Antibody Fv variants against the connector protein AriR

The target, two-component-system connector protein AriR: MTQITLHKSEIYATLPNTALTAYFRNAGDMLADEAVLLGAVIRSILATDGHLTNKAIIQRLIEAIESTDDVVTIDIVRKTLEIVVDHTTDDI

The starting Fv: VH: QVQLVQSGAEVKKPGASVKVSCKASGYTFTRRVINWVRQAPRQGLEWMGMIYPYSGNTRYAQKFKDRVTMTRDTSTSTVYMELSSLRSEDTAVYYCARELLPPHGLIFDYWGQGTLVTVSS VL: DIVMTQTPLSLSVTPGQPASISCRSSEFLEILGGNPPLYWYLHKPGQPPQLLIYLVSYRYSGVPDRFSGSGSGTDFTLKISRVEAEDVGVYYCMQLGVEEITFGGGTKVEIK

Computed backbone of the complex, before any changes:
Amino acid sequence: MTQITLHKSEIYATLPNTALTAYFRNAGDMLADEAVLLGAVIRSILATDGHLTNKAIIQRLIEAIESTDDVVTIDIVRKTLEIVVDHTTDDI
Amino acid sequence: QVQLVQSGAEVKKPGASVKVSCKASGYTFTRRVINWVRQAPRQGLEWMGMIYPYSGNTRYAQKFKDRVTMTRDTSTSTVYMELSSLRSEDTAVYYCARELLPPHGLIFDYWGQGTLVTVSS
Amino acid sequence: DIVMTQTPLSLSVTPGQPASISCRSSEFLEILGGNPPLYWYLHKPGQPPQLLIYLVSYRYSGVPDRFSGSGSGTDFTLKISRVEAEDVGVYYCMQLGVEEITFGGGTKVEIK
Repeated sequence: MTQITLHKSEIYATLPNTALTAYFRNAGDMLADEAVLLGAVIRSILATDGHLTNKAIIQRLIEAIESTDDVVTIDIVRKTLEIVVDHTTDDI
Repeated sequence: QVQLVQSGAEVKKPGASVKVSCKASGYTFTRRVINWVRQAPRQGLEWMGMIYPYSGNTRYAQKFKDRVTMTRDTSTSTVYMELSSLRSEDTAVYYCARELLPPHGLIFDYWGQGTLVTVSS
Repeated sequence: DIVMTQTPLSLSVTPGQPASISCRSSEFLEILGGNPPLYWYLHKPGQPPQLLIYLVSYRYSGVPDRFSGSGSGTDFTLKISRVEAEDVGVYYCMQLGVEEITFGGGTKVEIK
């Protein structure tokens, strides 16, 4: 193996929805905190379930909102949740 | 208060198995991944694997895959790590650690007190 | 499997002087739009490992600001601006991958 496959470090590429991937890629620093949160959620789901669904992402974000009372953290999680829901369709 | 309380120290002979327990309290046991990490004098920190108590799903480090089994008992909020075919280099302190998920990122926030396993002939 | 290589293996520092520890991964850790899952831990004898830095550069709660992390791609650095006696121990970088979690080999920091 030639190690050429090292480019697979982009965790957002594993999202089931290409529109969501494009949204975060195009946002740059505007969504830096949200991107960090989403990346952590994706890593956790892949580690526990081996595959990623929009339903699993949404559930983990809802659980995060419910498990904290820190206002700044809740705002980041809520914004991330809204973005994910807005880019989720019945086809996914 | 969140606590992870591990079983006591063990002395084993080569070829035996050891089963270390880690009892969780102070949070919803099934909602957090538990990782196992050991500290060996000559090899430093080594991740052994993880278990998601909700499903029982596990993922093991390749080094330990053939010798480690992790299980949980949701009725007692306890995870177990069993390491078989013990060798002298398995002498280490074994830790369980809780994975903290968003909003803080993926970190290990609470650790058990450690369980010393000594493998000697 | 991702290999994390730390240098130096040990470091002897005069109190109050800076220290720098390097960690190199065998593969890119960079994630689009976010920090790589790269962490720094301090392990003191008789205690569980303690988290210093998460996601390359974020200082964990209660960690003094003399600790800082940086890096990208495959190259990461932990800096201690002024080493104190309480900083003695073994420092580990860690990557938090999907398939495995991997620690570096450790860097022992001691006071001379």

The site was mostly helical, taking in AriR's V36 to T48 and the surface around E63 and T73. Below, antibody residues carry H: or L: for the heavy or light chain, target residues have no prefix, and numbering is sequential along each chain. At the start, CDR-H3 lay against L37, A40, V41, S44 and T73, with H:E99 forming a salt bridge to R43. CDR-H2 met L46 to T48, CDR-H1 reached E63, and the light chain touched V36, R43 and L46.

All structures and effects on binding were computed, not measured. Each candidate was made from, and compared with, the best design so far, called the parent sequence.

1. L:L32N+L:L96Q replaced a CDR-L1 leucine that grazed Y12 and a CDR-L3 leucine that rested on R43. Predicted affinity fell, and the parent sequence was kept. The candidate could not be placed reliably, so its contacts were unknown. Exchanging two hydrophobic side chains for amides may have made this surface more costly to bury.

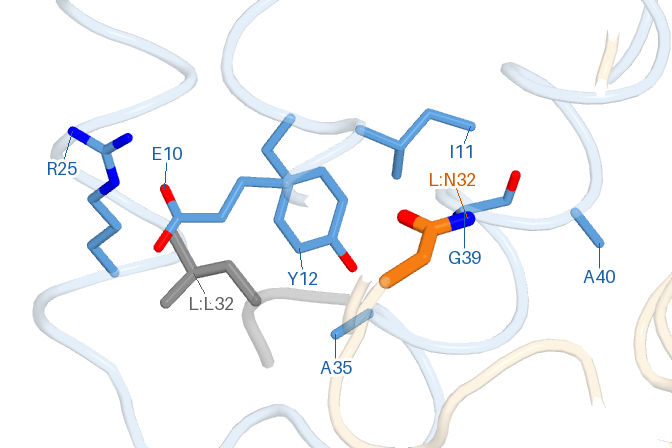
L:L32N overlaid on the parent's pose near Y12, A35 and G39, with the old side chain gray, the new one orange and target residues blue. Dashes in these pictures mark polar contacts in a single prediction; the text counts only contacts that most of the models share.

2. H:Y52N+L:F28S removed two aromatic rings, one in CDR-H2 lying against T48 and one in CDR-L1 brushing L6 and S9. The candidate came out far behind in the prediction. No dependable pose emerged, but the tyrosine had made the firmer contact and was perhaps the greater loss.

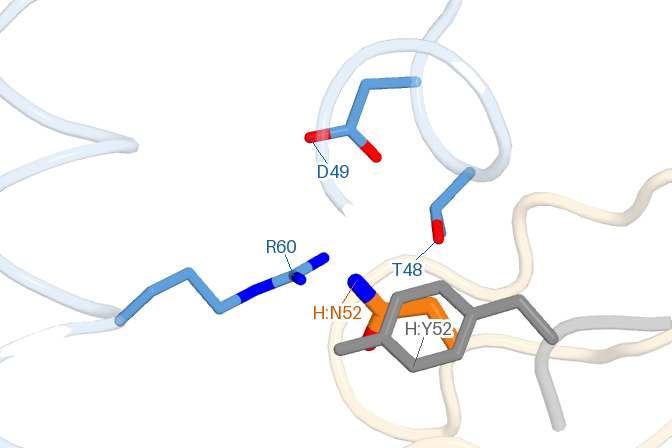
H:Y52N with target residues T48, D49 and R60.

3. H:L106W+L:F28R enlarged the CDR-H3 leucine seated on A40 and R43 and put a charge where phenylalanine had skimmed L6 and S9. The pair was expected to hurt binding. With the new geometry uncertain, crowding of the helix at A40 by tryptophan was only one possible explanation.

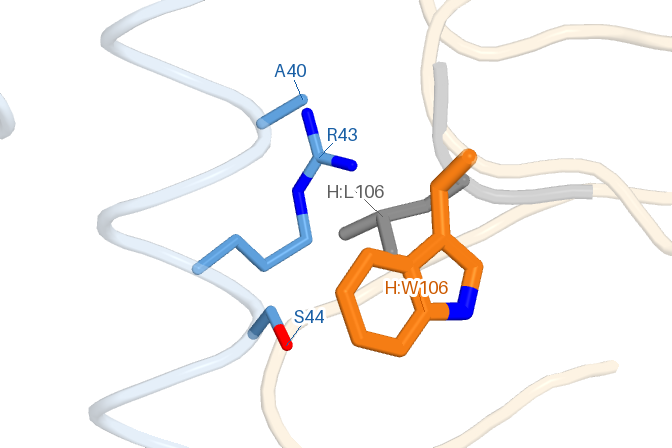
H:L106W beside target residues A40, R43 and S44.

4. H:Y52K+L:L96W changed the tyrosine on T48 and the leucine on R43. Predicted affinity fell sharply, and the complex had no trustworthy arrangement. Lysine would have replaced a flat packing surface with a positive charge near R60, a plausible penalty, although the two mutations were not separated.

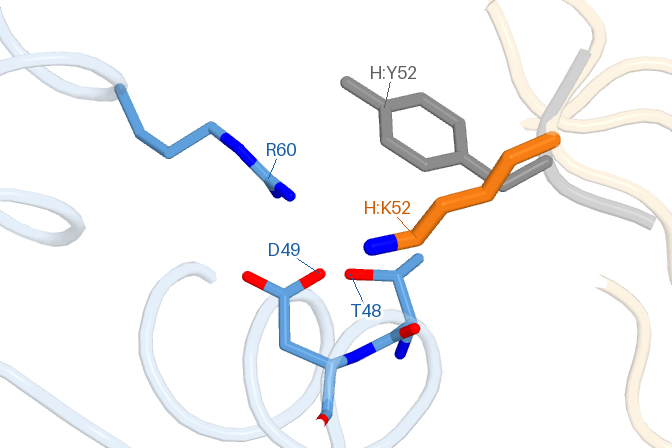
H:Y52K overlaid on the parent's pose, with T48, D49 and R60.

5. L:L96H+L:G97A altered neighbours in CDR-L3 that both engaged R43, the leucine through packing and the glycine through a backbone hydrogen bond. This candidate came out behind in the prediction. Its contacts could not be assigned with confidence; a methyl group in place of the glycine hydrogen may have restricted the loop's shape.

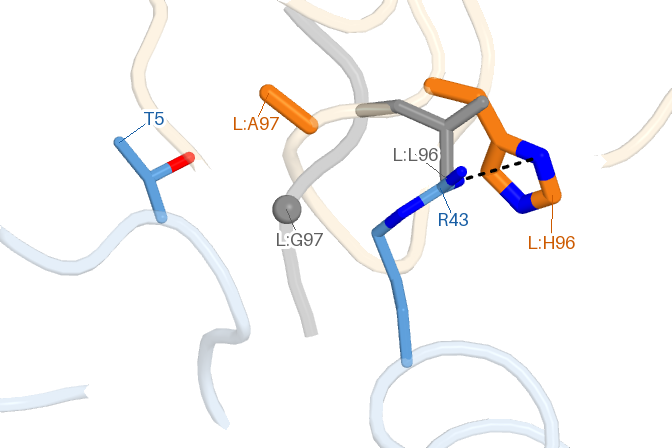
L:L96H and L:G97A with target residues T5 and R43.

6. H:R31F+L:G34M replaced a CDR-H1 arginine lying against E63 and a CDR-L1 glycine with no consistent target contact. Predicted affinity rose, and this became the parent sequence. H:F31 covered both E63 and E66, while L:M34 reached V36. The pose shifted: H:Y52 gained a hydrogen bond to E63 and L:V98 met R43, whereas H:M50 left T48 and H:L106 left R43. A ring against the glutamates' aliphatic stems and methionine against valine probably added useful nonpolar packing, though neither could be credited alone.

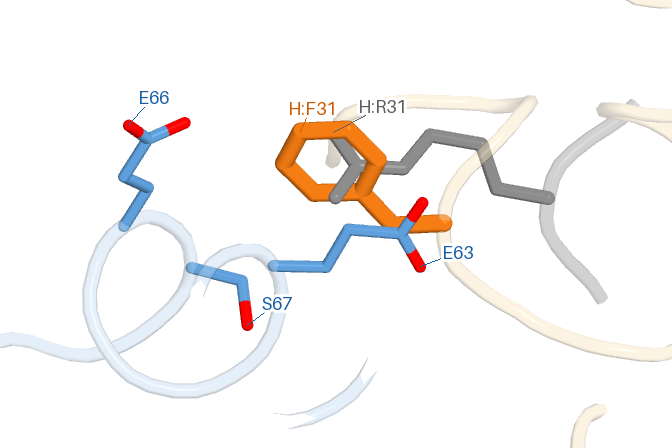
H:R31F with target residues E63, E66 and S67.

7. H:Y52N+L:M34P changed the methionine on V36 and the tyrosine, which now lay against T48 and R60 and hydrogen-bonded to R60 and E63. The combination was expected to hurt badly. No reliable pose was obtained. Asparagine was probably too short to span the tyrosine's partners, and proline may have constrained CDR-L1.

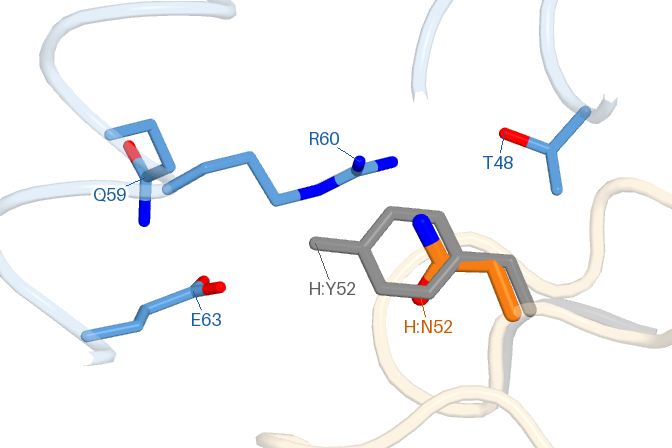
H:Y52N among target residues T48, Q59, R60 and E63.

8. H:P102T+H:P103A replaced consecutive CDR-H3 prolines, the first by now only grazing L37 and the second resting on T73 and I76. The candidate came out ahead in the prediction, and both mutations were carried forward. H:T102 lightly touched L37 and T73. H:A103 gave up I76 but stayed against T73 and added a backbone hydrogen bond to it. Unlike proline, both new residues have a backbone NH and can adopt varied angles, which may have helped the loop fit this helix.

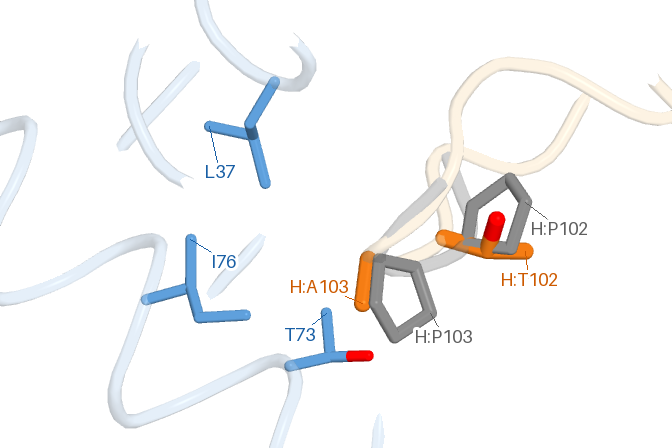
H:P102T and H:P103A with target residues L37, T73 and I76.

9. H:Y54Q+L:L96W exchanged a CDR-H2 tyrosine against Q59 and the CDR-L3 leucine against R43. Together they were expected to help, giving a new parent sequence. H:Q54 kept only a glancing contact with Q59, and L:W96 hydrogen-bonded to R43 through its backbone. The indole may have positioned the loop for that bond, but the contacts did not clearly explain the gain. The same tryptophan had appeared in candidate 4, suggesting that H:Y52K or the earlier background caused that loss.

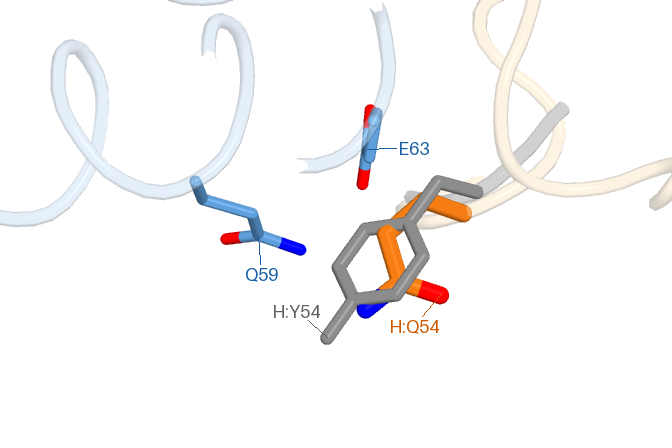
H:Y54Q beside target residues Q59 and E63.

10. L:L32V+L:W96Q shortened a leucine now seated on G39 and R43 and replaced the tryptophan whose backbone bonded to R43. Predicted affinity fell. L:V32 merely brushed V36, A40 and R43, while L:Q96 retained the backbone bond, which therefore did not require an indole. Valine probably lacked the reach to cover the helix at G39, where the target offers no side chain.

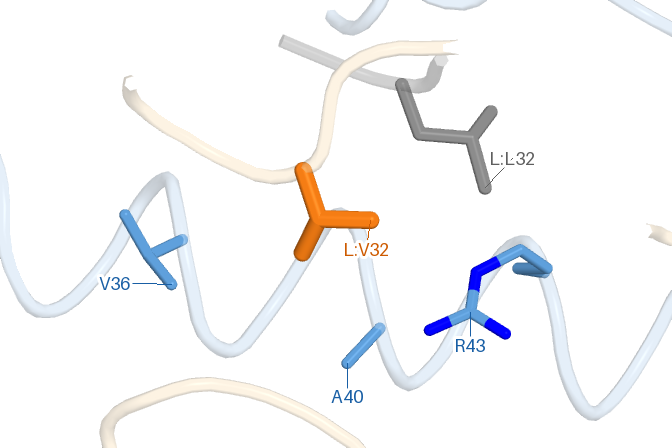
L:L32V with V36, A40 and R43, the parent overlaid on the candidate's pose.

11. H:F31S+H:H104K removed the ring on E63 and E66 and changed a CDR-H3 histidine that skimmed V36. In the prediction, this came out far behind. H:K104 formed a salt bridge with D33, but H:S31 scarcely reached E63 and S67. Hydrogen bonds from H:T28 to E66 and H:E99 to S44 disappeared, and H:R32 traded packing on S67 for a bond to its backbone. The new charge pair apparently could not offset these losses.

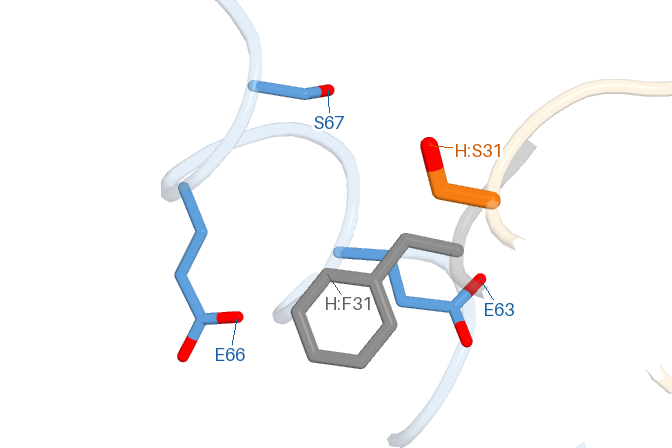
H:F31S with target residues E63, E66 and S67.

12. H:Y52H+H:L101F altered the tyrosine spanning T48, R60 and E63 and a CDR-H3 leucine nestled against L37, V41 and A64. The mutations were expected to hurt. H:H52 kept the packing but lost the hydrogen bonds to R60 and E63. H:F101 additionally touched A40 and S44, while H:E99 lost its bond to S44. Broader nonpolar contact seemed a poor exchange for those polar interactions.

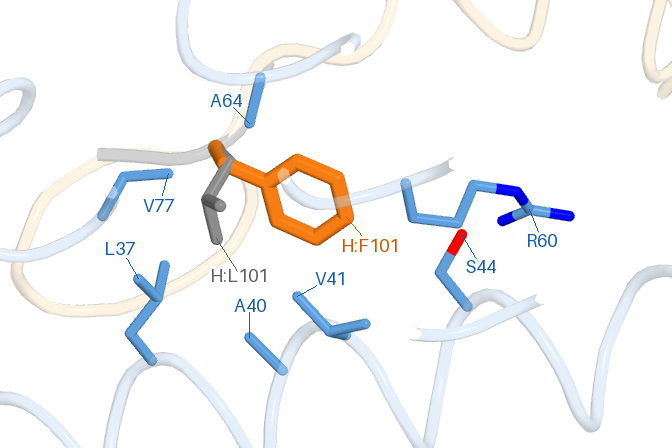
H:L101F among target residues L37, A40, V41, S44 and A64.

13. H:Y52N+L:M34P recurred in the current parent sequence, where the tyrosine still engaged T48, R60 and E63 and the methionine covered V36 and G39. Predicted affinity fell steeply. This time the contacts could be read: H:N52 retained only T48, and L:P34 only V36. L:I31 picked up K8, but H:E99 lost its bond to S44 and H:L100 left S67. Both replacements appeared too short to do their predecessors' work.

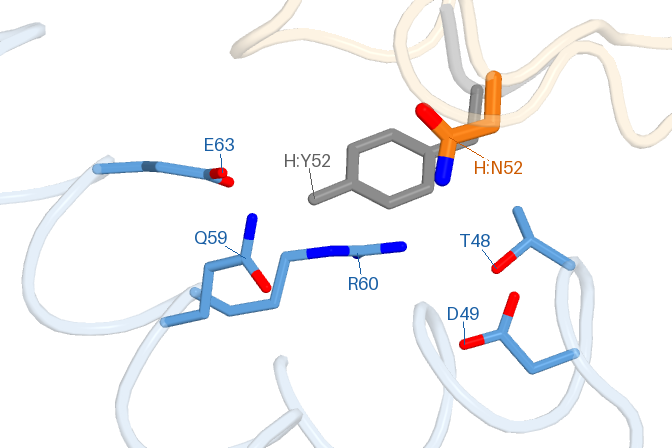
H:Y52N with target residues T48, D49, Q59, R60 and E63.

14. H:F31R+L:E30V put arginine back in place of the ring on E63 and E66 and replaced a CDR-L1 glutamate lightly touching L6 and H7. The candidate came out well behind in the prediction, a large loss. L:V30 sat more firmly on L6 and H7, but H:R31 held only E63. Also gone were the H:T28 bond to E66, the H:Y52 bond to R60 and H:R32's packing on S67. Despite its acidity, this patch seemed better suited to a phenyl ring than to a flexible positive side chain.

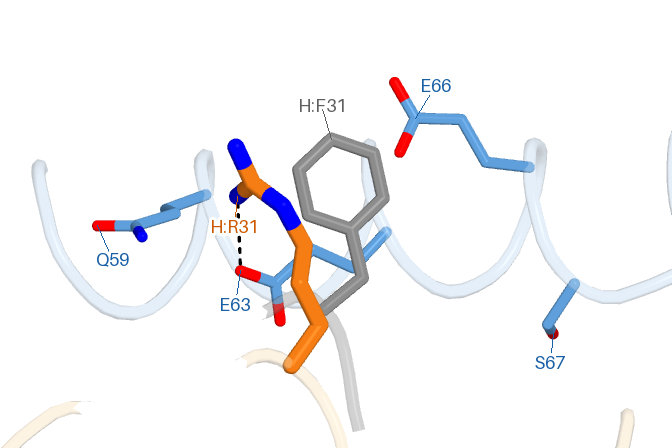
H:F31R with target residues Q59, E63, E66 and S67.

15. H:F31W+L:G97A enlarged both the ring on E63 and E66 and the glycine, now only just touching R43. Predicted affinity fell by a wide margin. H:W31 kept both glutamates, and L:A97 grazed I4, L6 and R43. H:N57 gained packing on T48 and L:E99 on A47, but H:T28 lost E66, H:M50 lost its regained contact with T48, and L:V98 lost R43. Extra bulk at either position may have displaced neighbours, though the contacts did not explain so large a drop.

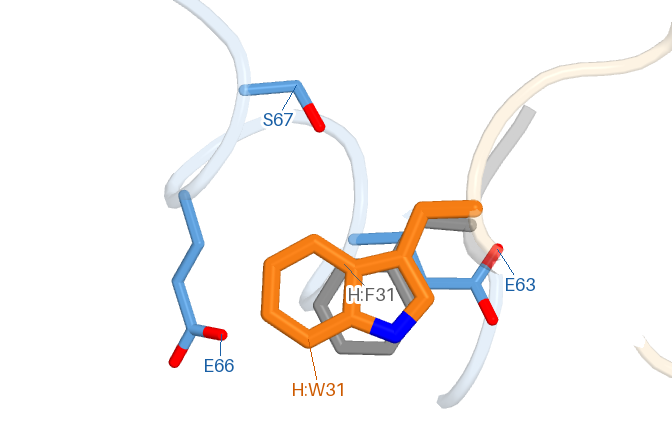
H:F31W beside target residues E63, E66 and S67.

16. H:F31T+L:G33L replaced the phenylalanine on E63 and E66 and a CDR-L1 glycine in marginal contact with K8 and V36. This pairing was expected to hurt. L:L33 found A35, but H:T31 reached only E63, H:T28 lost its bond to E66, and H:L100 came off S67. Threonine was probably too small to cover both glutamates, which lie about a helical turn apart.

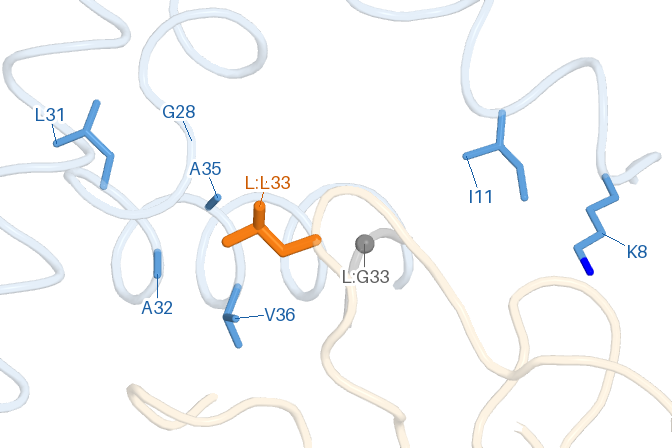
L:G33L with target residues K8, A32, A35 and V36.

17. H:Y52F+L:G97N removed the hydroxyl from the tyrosine bonded to R60 and E63 and replaced the glycine at the edge of R43. The candidate came out behind in the prediction. H:F52 still lay against T48 and R60 but made neither hydrogen bond. L:N97 only brushed Q3, and H:Q54 gained a bond to Q59. This suggested that the hydroxyl mattered, although losing the glycine could also have contributed.

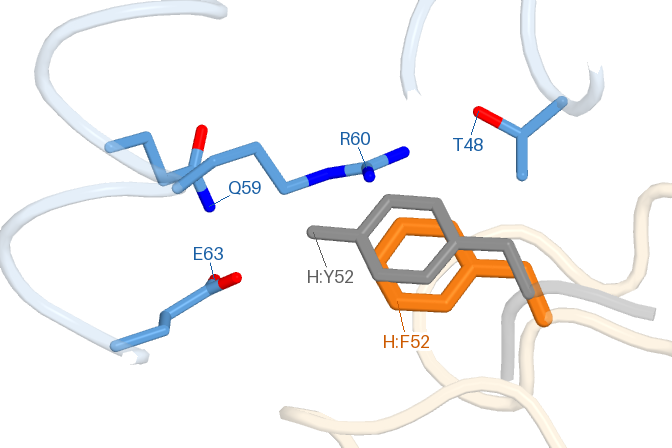
H:Y52F among target residues T48, Q59, R60 and E63.

18. H:F31R+H:L106G exchanged the ring on E63 and E66 for arginine and removed the side chain resting on A40. Predicted affinity fell heavily, and the parent sequence stood. The candidate had no convincing pose, perhaps because packing was weakened at two separate parts of the site at once.

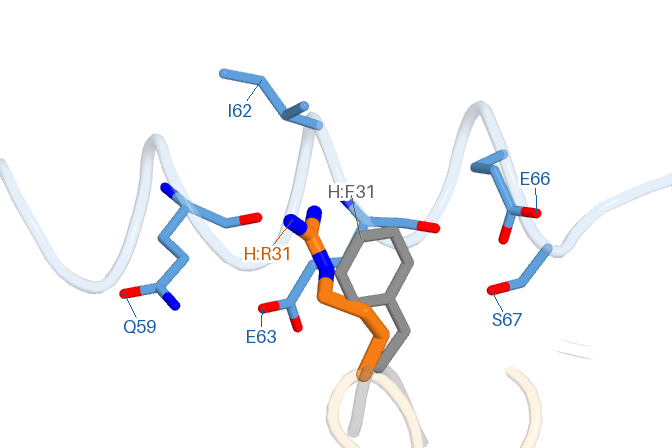
H:F31R overlaid on the parent's pose, with Q59, I62, E63, E66 and S67.

The best design overall was candidate 9, carrying H:R31F+H:Y54Q+H:P102T+H:P103A+L:G34M+L:L96W. It came out far ahead of the start in the prediction, and its interface was modelled with moderate confidence.

Its sequence: VH: QVQLVQSGAEVKKPGASVKVSCKASGYTFTFRVINWVRQAPRQGLEWMGMIYPQSGNTRYAQKFKDRVTMTRDTSTSTVYMELSSLRSEDTAVYYCARELLTAHGLIFDYWGQGTLVTVSS VL: DIVMTQTPLSLSVTPGQPASISCRSSEFLEILGMNPPLYWYLHKPGQPPQLLIYLVSYRYSGVPDRFSGSGSGTDFTLKISRVEAEDVGVYYCMQWGVEEITFGGGTKVEIK

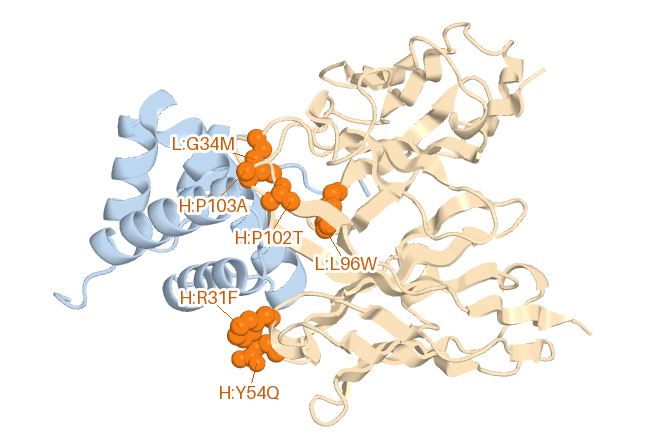
The whole final complex, with AriR pale blue, the Fv pale orange and side chains that differ from the start as orange spheres.

Since mutations always came in pairs, preferences at single positions remained inferences. The predictions most consistently favored two aromatic residues: phenylalanine at H:31, lying across E63 and E66, and tyrosine at H:52, combining packing on T48 and R60 with hydrogen bonds to R60 and E63. Around them, the favored design used aliphatic side chains with enough reach: H:L101 against L37, V41 and A64, H:L106 on A40, and L:L32 and L:M34 along V36, G39 and R43. It held the backbone of L46 to T48 with polar H:N57 and H:R59, bonded to S44 through H:E99, and offered its own backbone to T73 at H:A103 and to R43 at L:W96.

For a binder to this face of AriR, the predictions favored threonine and alanine over the prolines at H:102 and H:103, and glycine at L:97. They argued against small, charged or bulkier residues at H:31, any tested substitute for H:Y52, shorter side chains at L:32 and L:34, and large changes of size at H:106. Above all, they favored preserving the packing and hydrogen bonds around R60, E63 and E66 over adding contacts at the rim.